A minibinder against a Bacillota BPL/LPL catalytic domain

The surface this binder covers is made largely of loops, with a strand and a short stretch of helix between them. It offers a glycine-lined hollow, exposed hydrophobic side chains and a rim carrying several arginines. It belongs to a BPL/LPL catalytic domain-containing protein from Bacillota, and the sequence shown may be just one domain.

The target: MQIQPLPYDAIALERFRREGPFIWLWEPERTEAVLGAGTPETDVDLARCAADGVPVYRRRGGGGAVVLAPGCLVITAAYEASRRRFPTQWIGPIAEAVARALRGLGLRDAQVRGMGDVALGDRKVLGSSLYANREVALYQGSLLVDPDLSLLARYLPHPSREPDYRRGRSHAEFLTSLVREGYRGDREALRAALVAELRRV

The starting binder, 82 residues in three helices: MSEEVKKEMEELQKQLDELMEKFKKGEVSYEEAYEKFALYIYNHAQGLLERGVTTKQLYEMFAKPFFEEAEEENRRQKRRRQ

Predicted structure:
Amino acid sequence: MQIQPLPYDAIALERFRREGPFIWLWEPERTEAVLGAGTPETDVDLARCAADGVPVYRRRGGGGAVVLAPGCLVITAAYEASRRRFPTQWIGPIAEAVARALRGLGLRDAQVRGMGDVALGDRKVLGSSLYANREVALYQGSLLVDPDLSLLARYLPHPSREPDYRRGRSHAEFLTSLVREGYRGDREALRAALVAELRRV
Amino acid sequence: MSEEVKKEMEELQKQLDELMEKFKKGEVSYEEAYEKFALYIYNHAQGLLERGVTTKQLYEMFAKPFFEEAEEENRRQKRRRQ
Repeated sequence: MQIQPLPYDAIALERFRREGPFIWLWEPERTEAVLGAGTPETDVDLARCAADGVPVYRRRGGGGAVVLAPGCLVITAAYEASRRRFPTQWIGPIAEAVARALRGLGLRDAQVRGMGDVALGDRKVLGSSLYANREVALYQGSLLVDPDLSLLARYLPHPSREPDYRRGRSHAEFLTSLVREGYRGDREALRAALVAELRRV
Repeated sequence: MSEEVKKEMEELQKQLDELMEKFKKGEVSYEEAYEKFALYIYNHAQGLLERGVTTKQLYEMFAKPFFEEAEEENRRQKRRRQ
């Protein structure tokens, strides 16, 4: 089976070409599996995805495999690459912007962990990916607001590479969601807080 | 420096050396070299940062030397075309 390019990359890159920098927050309408650039196909259970009709894509940005599903809030943010001398300088400030937004909404233990993860305590709620060329830094992150976390365990084997703070934990032990950790706020307040912080990056 | 850090740095340096060689041979463009550099650094950085390598060290060890050489080679390639 030939894994197709992630359609959201093309949409985001065309939007950047047309409009310049932007922040786009969106919720997936269906379950999809996405491999990062350079990530082995074995980081997604391709057979189970095929059996359940779950599409599998490969994105242009680095990082590991993720499942996008209803209840995730995807952050797609495009910045002019020239604002930072090297592409490696983008992911940290963006992840910190998300952590600040979450802390301001009462999730006071939100912090950046690993390479661009945001965690509540030692459990992950955001994974990040970056694609960069000389014109654009395209960030994409999947914030676990209230997805069915069992979907990640179903389609993602234990990853081939993991951050140290994961310490070998299963998906059920490592991942959480904002709602599971007690977030009860307005979803529009969440979106507004994220946009406000991401604009300052 | 741990053995895991040394191995990760060696793998990254090998990828960057191969990328620079392709760029010098004209097999990839400067744009493609920039994109691949960003990808290689990003995919190795998680393990390195968690093991105590700083973003300043990644810049000084990998980003600065790569782009200084790439910029010089890019100027050299432009001069050959004139």

Every structure and binding effect here is predicted by computation, and none is measured by experiment.

The binder's second helix makes most of the contacts. Its Tyr42 sits in the target's hollow, among Gly62, Gly63, Ile91, Met115, Ser129 and Leu130, and hydrogen-bonds to the backbone of Ser128. One end of that helix meets the target's Arg134, the other its Asp164. Substitutions are always in the binder, and each variant is compared with the parent sequence, the best design so far.

We begin with Glu31Trp + Ala38Met + Tyr42Ser, which comes out far behind in the prediction. The variant has no reliable placement, so we must reason from the old contacts. Tryptophan cannot keep Glu31's salt bridge to the target's Arg134, methionine adds bulk against its Pro87, and serine is too small to fill the hollow. Any of these could be responsible.

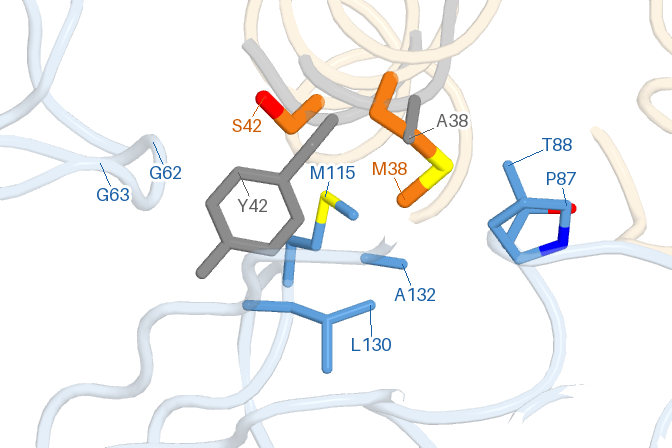
Tyr42Ser and Ala38Met near the target's Gly62, Gly63, Pro87 and Met115, with old side chains gray, new ones orange and target residues blue. Dashes in these pictures mark polar contacts in a single prediction; the text follows the consensus of the predictions, so the two can differ.

With Tyr30Ile alone, the modelled interaction gets much weaker. Tyr30 lay against the target's Arg134, and the variant finds no dependable binding position. In this sequence, the ring may give the arginine support that isoleucine cannot.

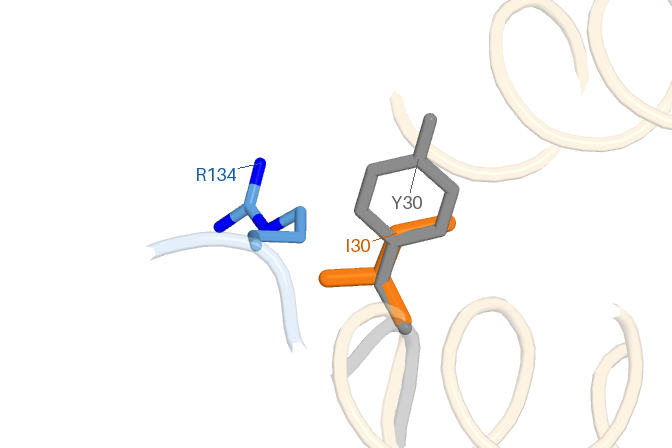
Tyr30Ile beside the target's Arg134, with the variant laid onto the parent's pose.

Glu8Asp + Glu50Val also falls far behind in the prediction, and its placement is uncertain. Aspartate may be too short for Glu8's salt bridge to the target's Arg161. Valine removes a negative charge near the target's Asp164, but cannot make Glu50's hydrogen bond to that residue's backbone.

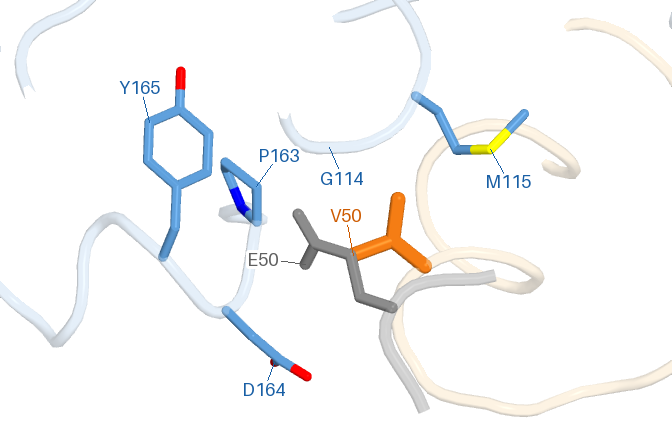
Glu50Val near the target's Gly114, Pro163 and Asp164.

Next is Glu31Arg + Tyr34Gln + Ala38Leu, and the modelled interaction weakens sharply. No trustworthy arrangement emerges. Plausibly, arginine turns the attraction to the target's Arg134 into repulsion, glutamine gives up the ring that covered Pro87 and Ala132 through Arg134, and leucine crowds Pro87.

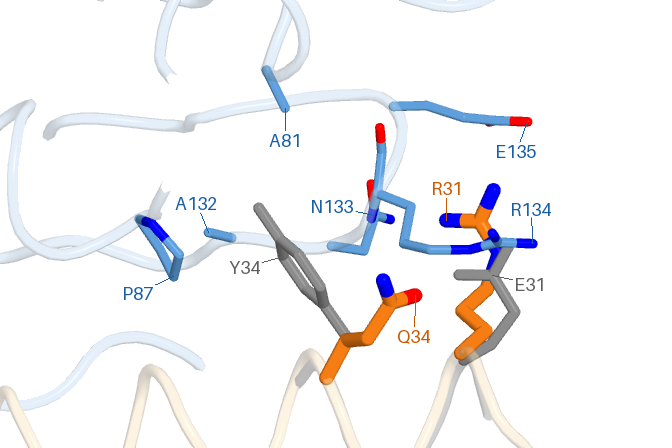
Tyr34Gln and Glu31Arg near the target's Pro87, Asn133 and Arg134, laid onto the parent's pose.

Leu48Tyr comes out behind in the prediction. Leu48 has no lasting contact with the target, yet the variant cannot be placed with confidence. The contacts do not explain this.

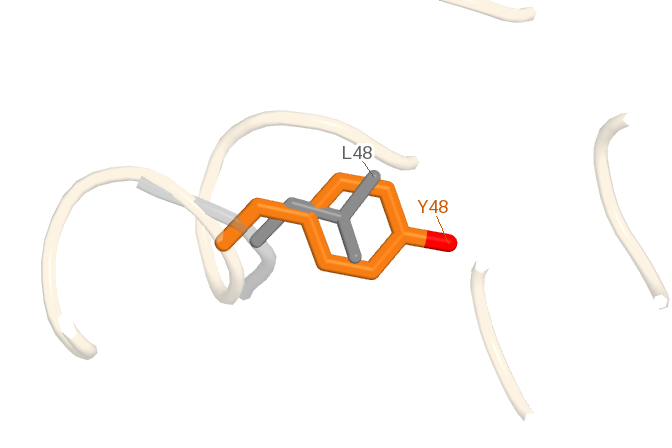
Leu48Tyr, with no target residue close enough to be drawn.

Under Leu39Glu + Glu50Arg, the modelled interaction becomes far weaker and the binding position is unresolved. Leu39 rested on the target's Ala37, a nonpolar contact that a carboxylate suits poorly. Arginine at 50 looks like a natural partner for the target's Asp164, but any benefit is invisible in this pair.

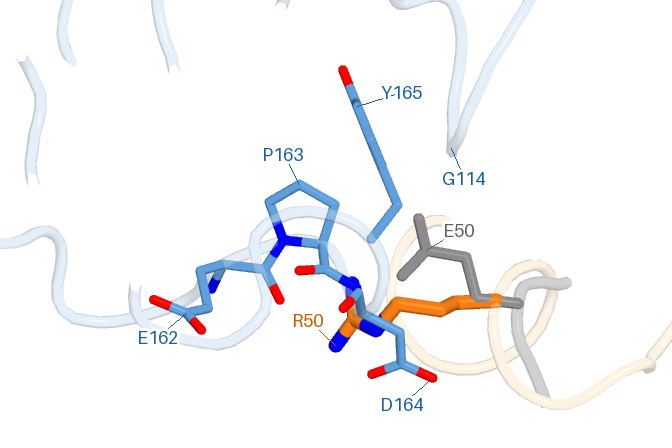
Glu50Arg near the target's Glu162, Pro163 and Asp164, laid onto the parent's pose.

Tyr34Glu + Tyr42Phe + Phe67Tyr lands behind in the prediction, again without a settled placement. Position 34 loses its ring, position 42 loses the hydroxyl for bonding to the target's Ser128 backbone, and position 67 gains a polar group where it met the target's Phe86. We cannot separate their effects.

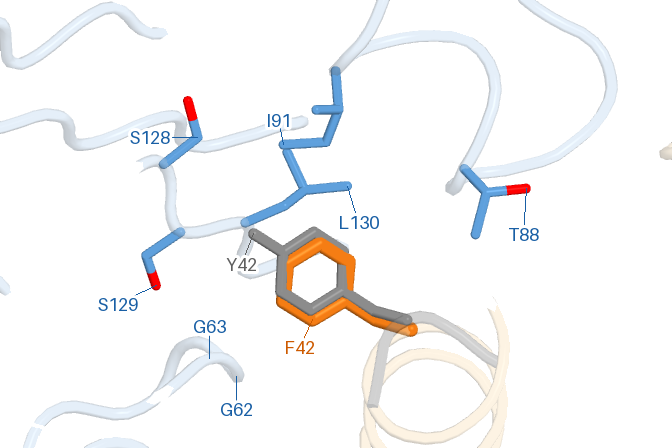
Tyr42Phe among the target's Gly62, Gly63, Ile91 and Ser128 through Leu130.

With Glu8Tyr + Thr55Asp, the modelled interaction gets stronger. Tyr8 gives up the salt bridge to the target's Arg161 and makes no regular contact. Asp55 just reaches the target's Phe86, Thr88 and Gln89, where threonine had no steady partner. Meanwhile the binder's Phe37, Ile41 and Leu58 gather around Phe86, as some contacts with Pro87 and Thr88 disappear. Better burial of that exposed ring may explain the gain, though neither substitution can claim it alone. Both enter the parent sequence.

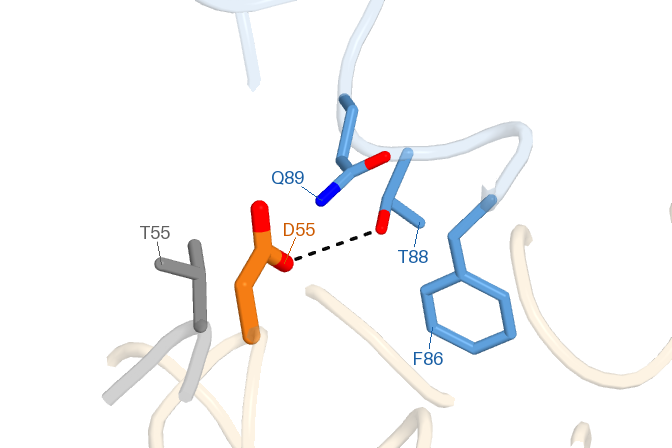
Thr55Asp beside the target's Phe86, Thr88 and Gln89.

Tyr30Phe + Glu31Asp + Glu35Asp looks conservative, and comes out far behind in the prediction. Phe30 still lies against the target's Arg134, but Asp31 only grazes it and the salt bridge is gone. Asp35 keeps its bonds to the target's Arg60 and Tyr131 while losing touch with Asn133. The acids on this rim probably need glutamate's reach.

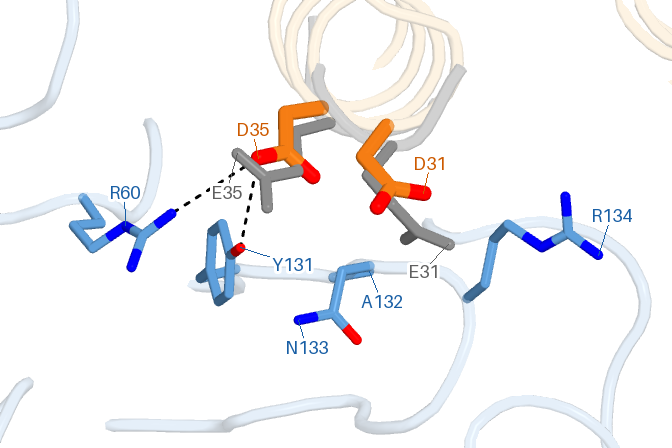
Glu35Asp and Glu31Asp facing the target's Arg60, Tyr131, Asn133 and Arg134.

Now Tyr30Ile + Ile41Gly + Tyr59His, which comes out ahead in the prediction. Ile30 keeps the contact with the target's Arg134. Gly41 only brushes Phe86 and Pro87, where isoleucine pressed on Phe86, and position 59 trades Arg85 for Gln89. The binder's Ala38 moves from the target's Pro87 to Ala132, and its Tyr34 reaches Arg85. Removing bulk may let the helices reseat. Notice that Tyr30Ile lost heavily on its own earlier, so its effect seems to depend on the surrounding sequence. All three are carried forward.

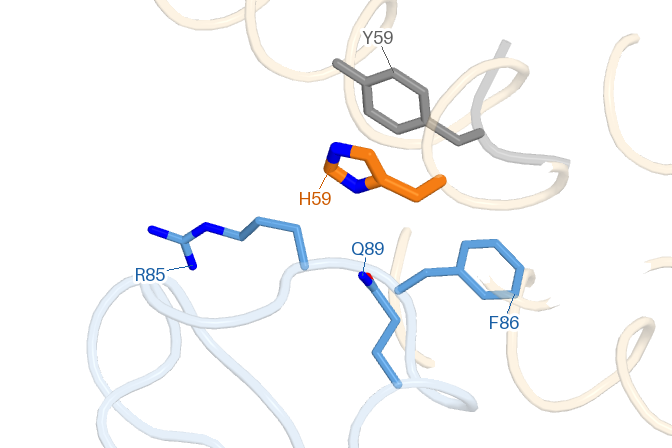
Tyr59His near the target's Arg85, Phe86 and Gln89.

Leu49Val + Glu50Leu makes the modelled interaction much weaker. The binder shifts: position 49 leaves the target's Thr88 for Met115, and position 50 loses Asp164, backbone hydrogen bond included, to lie on Gly114. The binder's Phe37 also lets go of Phe86. A salt bridge gained between its Arg51 and Asp164 apparently does not compensate.

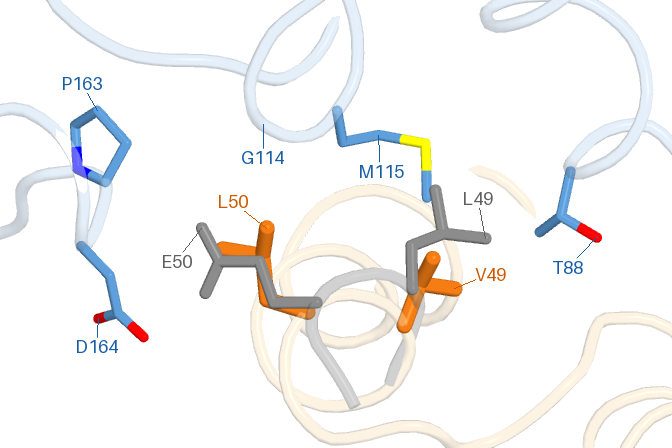
Glu50Leu and Leu49Val near the target's Thr88, Gly114, Met115 and Asp164.

For Leu39Phe + Gln46Tyr + Glu71Arg, the prediction puts the variant far behind, with no credible placement. Rings replace Leu39, which met the target's Ala37, and Gln46, which lay on Met115 and Pro163 and hydrogen-bonded to the Glu162 backbone. They may not fit. Arg71 also sets a positive charge where glutamate paired with the target's Arg134.

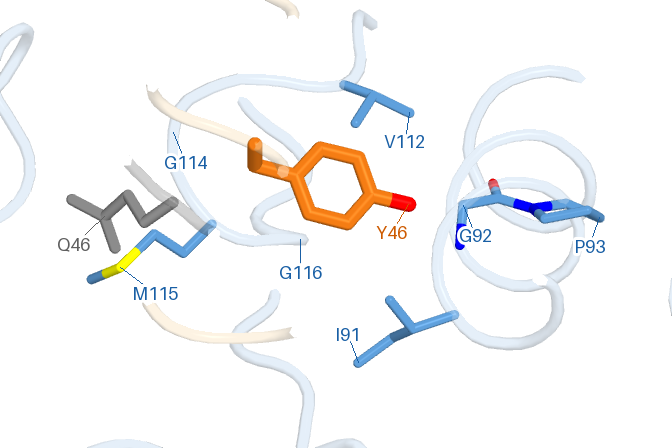
Gln46Tyr near the target's Ile91, Gly114 and Met115.

The modelled interaction gets weaker with Glu50Pro + Leu58Phe + Ala63Glu. Proline, which tends to disrupt helices, leaves the target's Asp164 for Gly114. Phe58 skims Thr88 where leucine held Phe86, and Glu63 exchanges contact with Arg85 for a hydrogen bond to Thr88. The binder shifts and its Phe37 again leaves Phe86, so a looser hold on that ring may outweigh the new bonds.

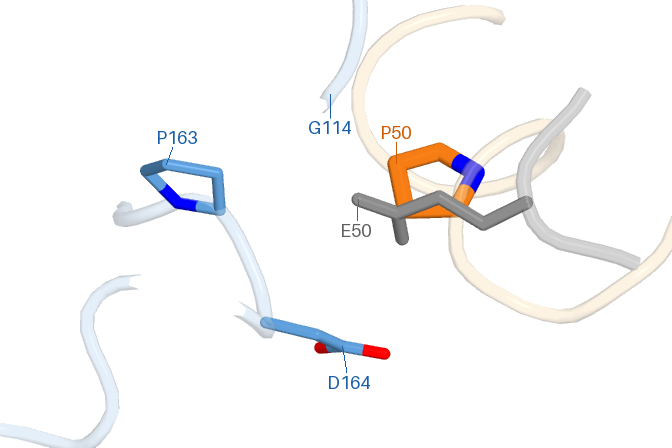
Glu50Pro beside the target's Gly114, Pro163 and Asp164.

Glu50Asp, by itself, comes out ahead in the prediction. The shorter acid stays against the target's Asp164, like charge and all, and loses the backbone hydrogen bond, so that bond is evidently dispensable. Elsewhere, the binder's His59 gains a hydrogen bond to the target's Gln89. A small reseating may be the benefit, although the local contacts do not explain it. Asp50 joins the parent sequence.

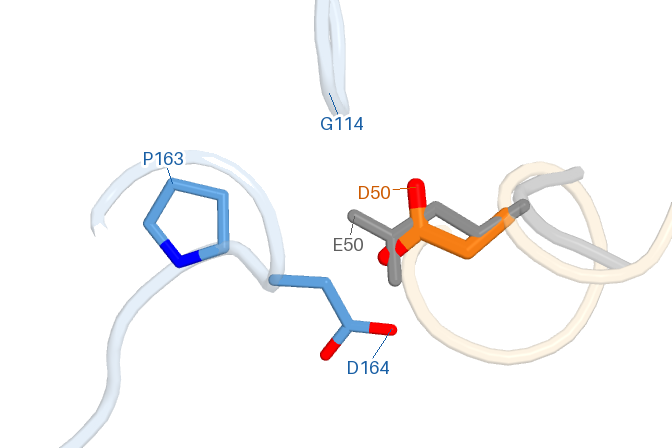
Glu50Asp beside the target's Gly114, Pro163 and Asp164.

Tyr34Met + Ala38Tyr leaves the modelled interaction far weaker. Tyr38 touches much more than alanine did, adding the target's Arg85 through Pro87 and a hydrogen bond to the Arg84 backbone. But Met34 keeps only Arg134, losing Arg85 and Asn133, and both the Glu31 salt bridge and the His59 hydrogen bond disappear. The relocated ring may gain its contacts at the expense of better ones.

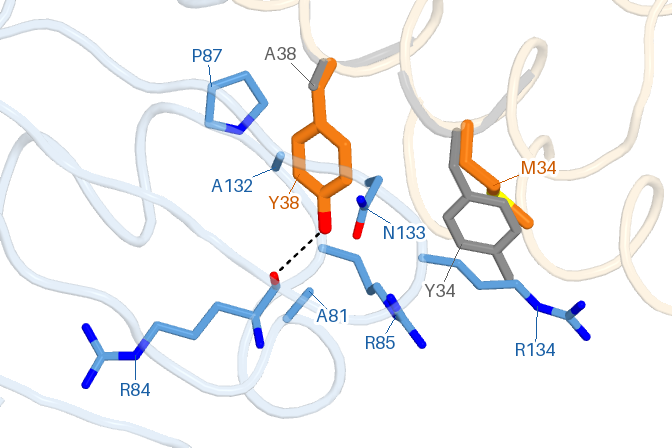
Ala38Tyr and Tyr34Met near the target's Arg84, Arg85, Pro87 and Arg134.

Phe37Tyr adds only a hydroxyl, and comes out behind in the prediction. The ring still meets the target's Phe86, but the binder's His59 loses Gln89 altogether. The polar group may disturb the nonpolar cluster enough to displace the third helix.

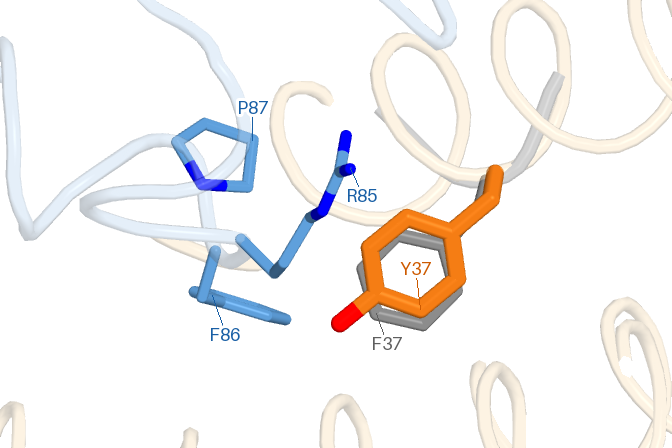
Phe37Tyr near the target's Arg85, Phe86 and Pro87.

The best design overall therefore carries Glu8Tyr + Tyr30Ile + Ile41Gly + Glu50Asp + Thr55Asp + Tyr59His. It comes out far ahead of the start in the prediction, with a confidently modelled interface.

Its sequence: MSEEVKKYMEELQKQLDELMEKFKKGEVSIEEAYEKFALYGYNHAQGLLDRGVTDKQLHEMFAKPFFEEAEEENRRQKRRRQ

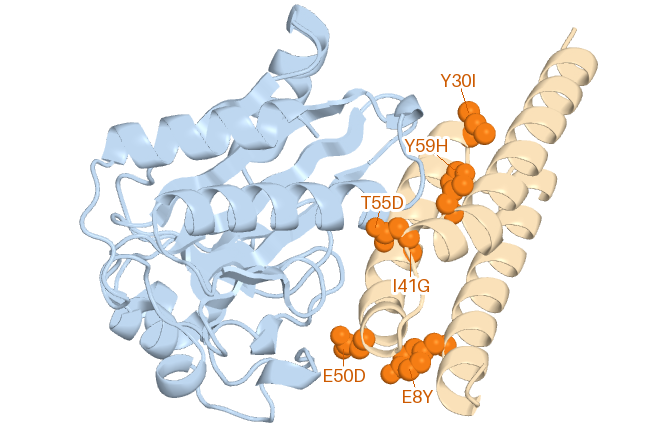
The final complex, with the target pale blue, the binder pale orange and the side chains that differ from the start as orange spheres.

So what does this target want? The predictions favor a tyrosine at binder position 42, filling the hollow and bonding to the target's Ser128 backbone, with Leu39 and Gln46 on either side. They favor a nonpolar cradle for the target's Phe86, built from the binder's Leu12, Phe37, Leu58, Phe62 and Ala63. On the basic rim, they favor glutamates at 31 and 71 for the target's Arg134 and at 35 for its Arg60, with the binder's Tyr34 lying alongside. Small side chains serve at 38 and 41, polar Asp55 and His59 bond to the target's Thr88 and Gln89, and a short acid at 50 sits beside Arg51, which pairs with the target's Asp164.

The predictions disfavor a hydroxyl at 37 and a tyrosine at 48. They also argue against shortened or reversed charges facing Arg134, bulk at 38, loss of the ring at 34 and nonpolar residues at 50, though these lessons are less certain because each comes from substitutions made together.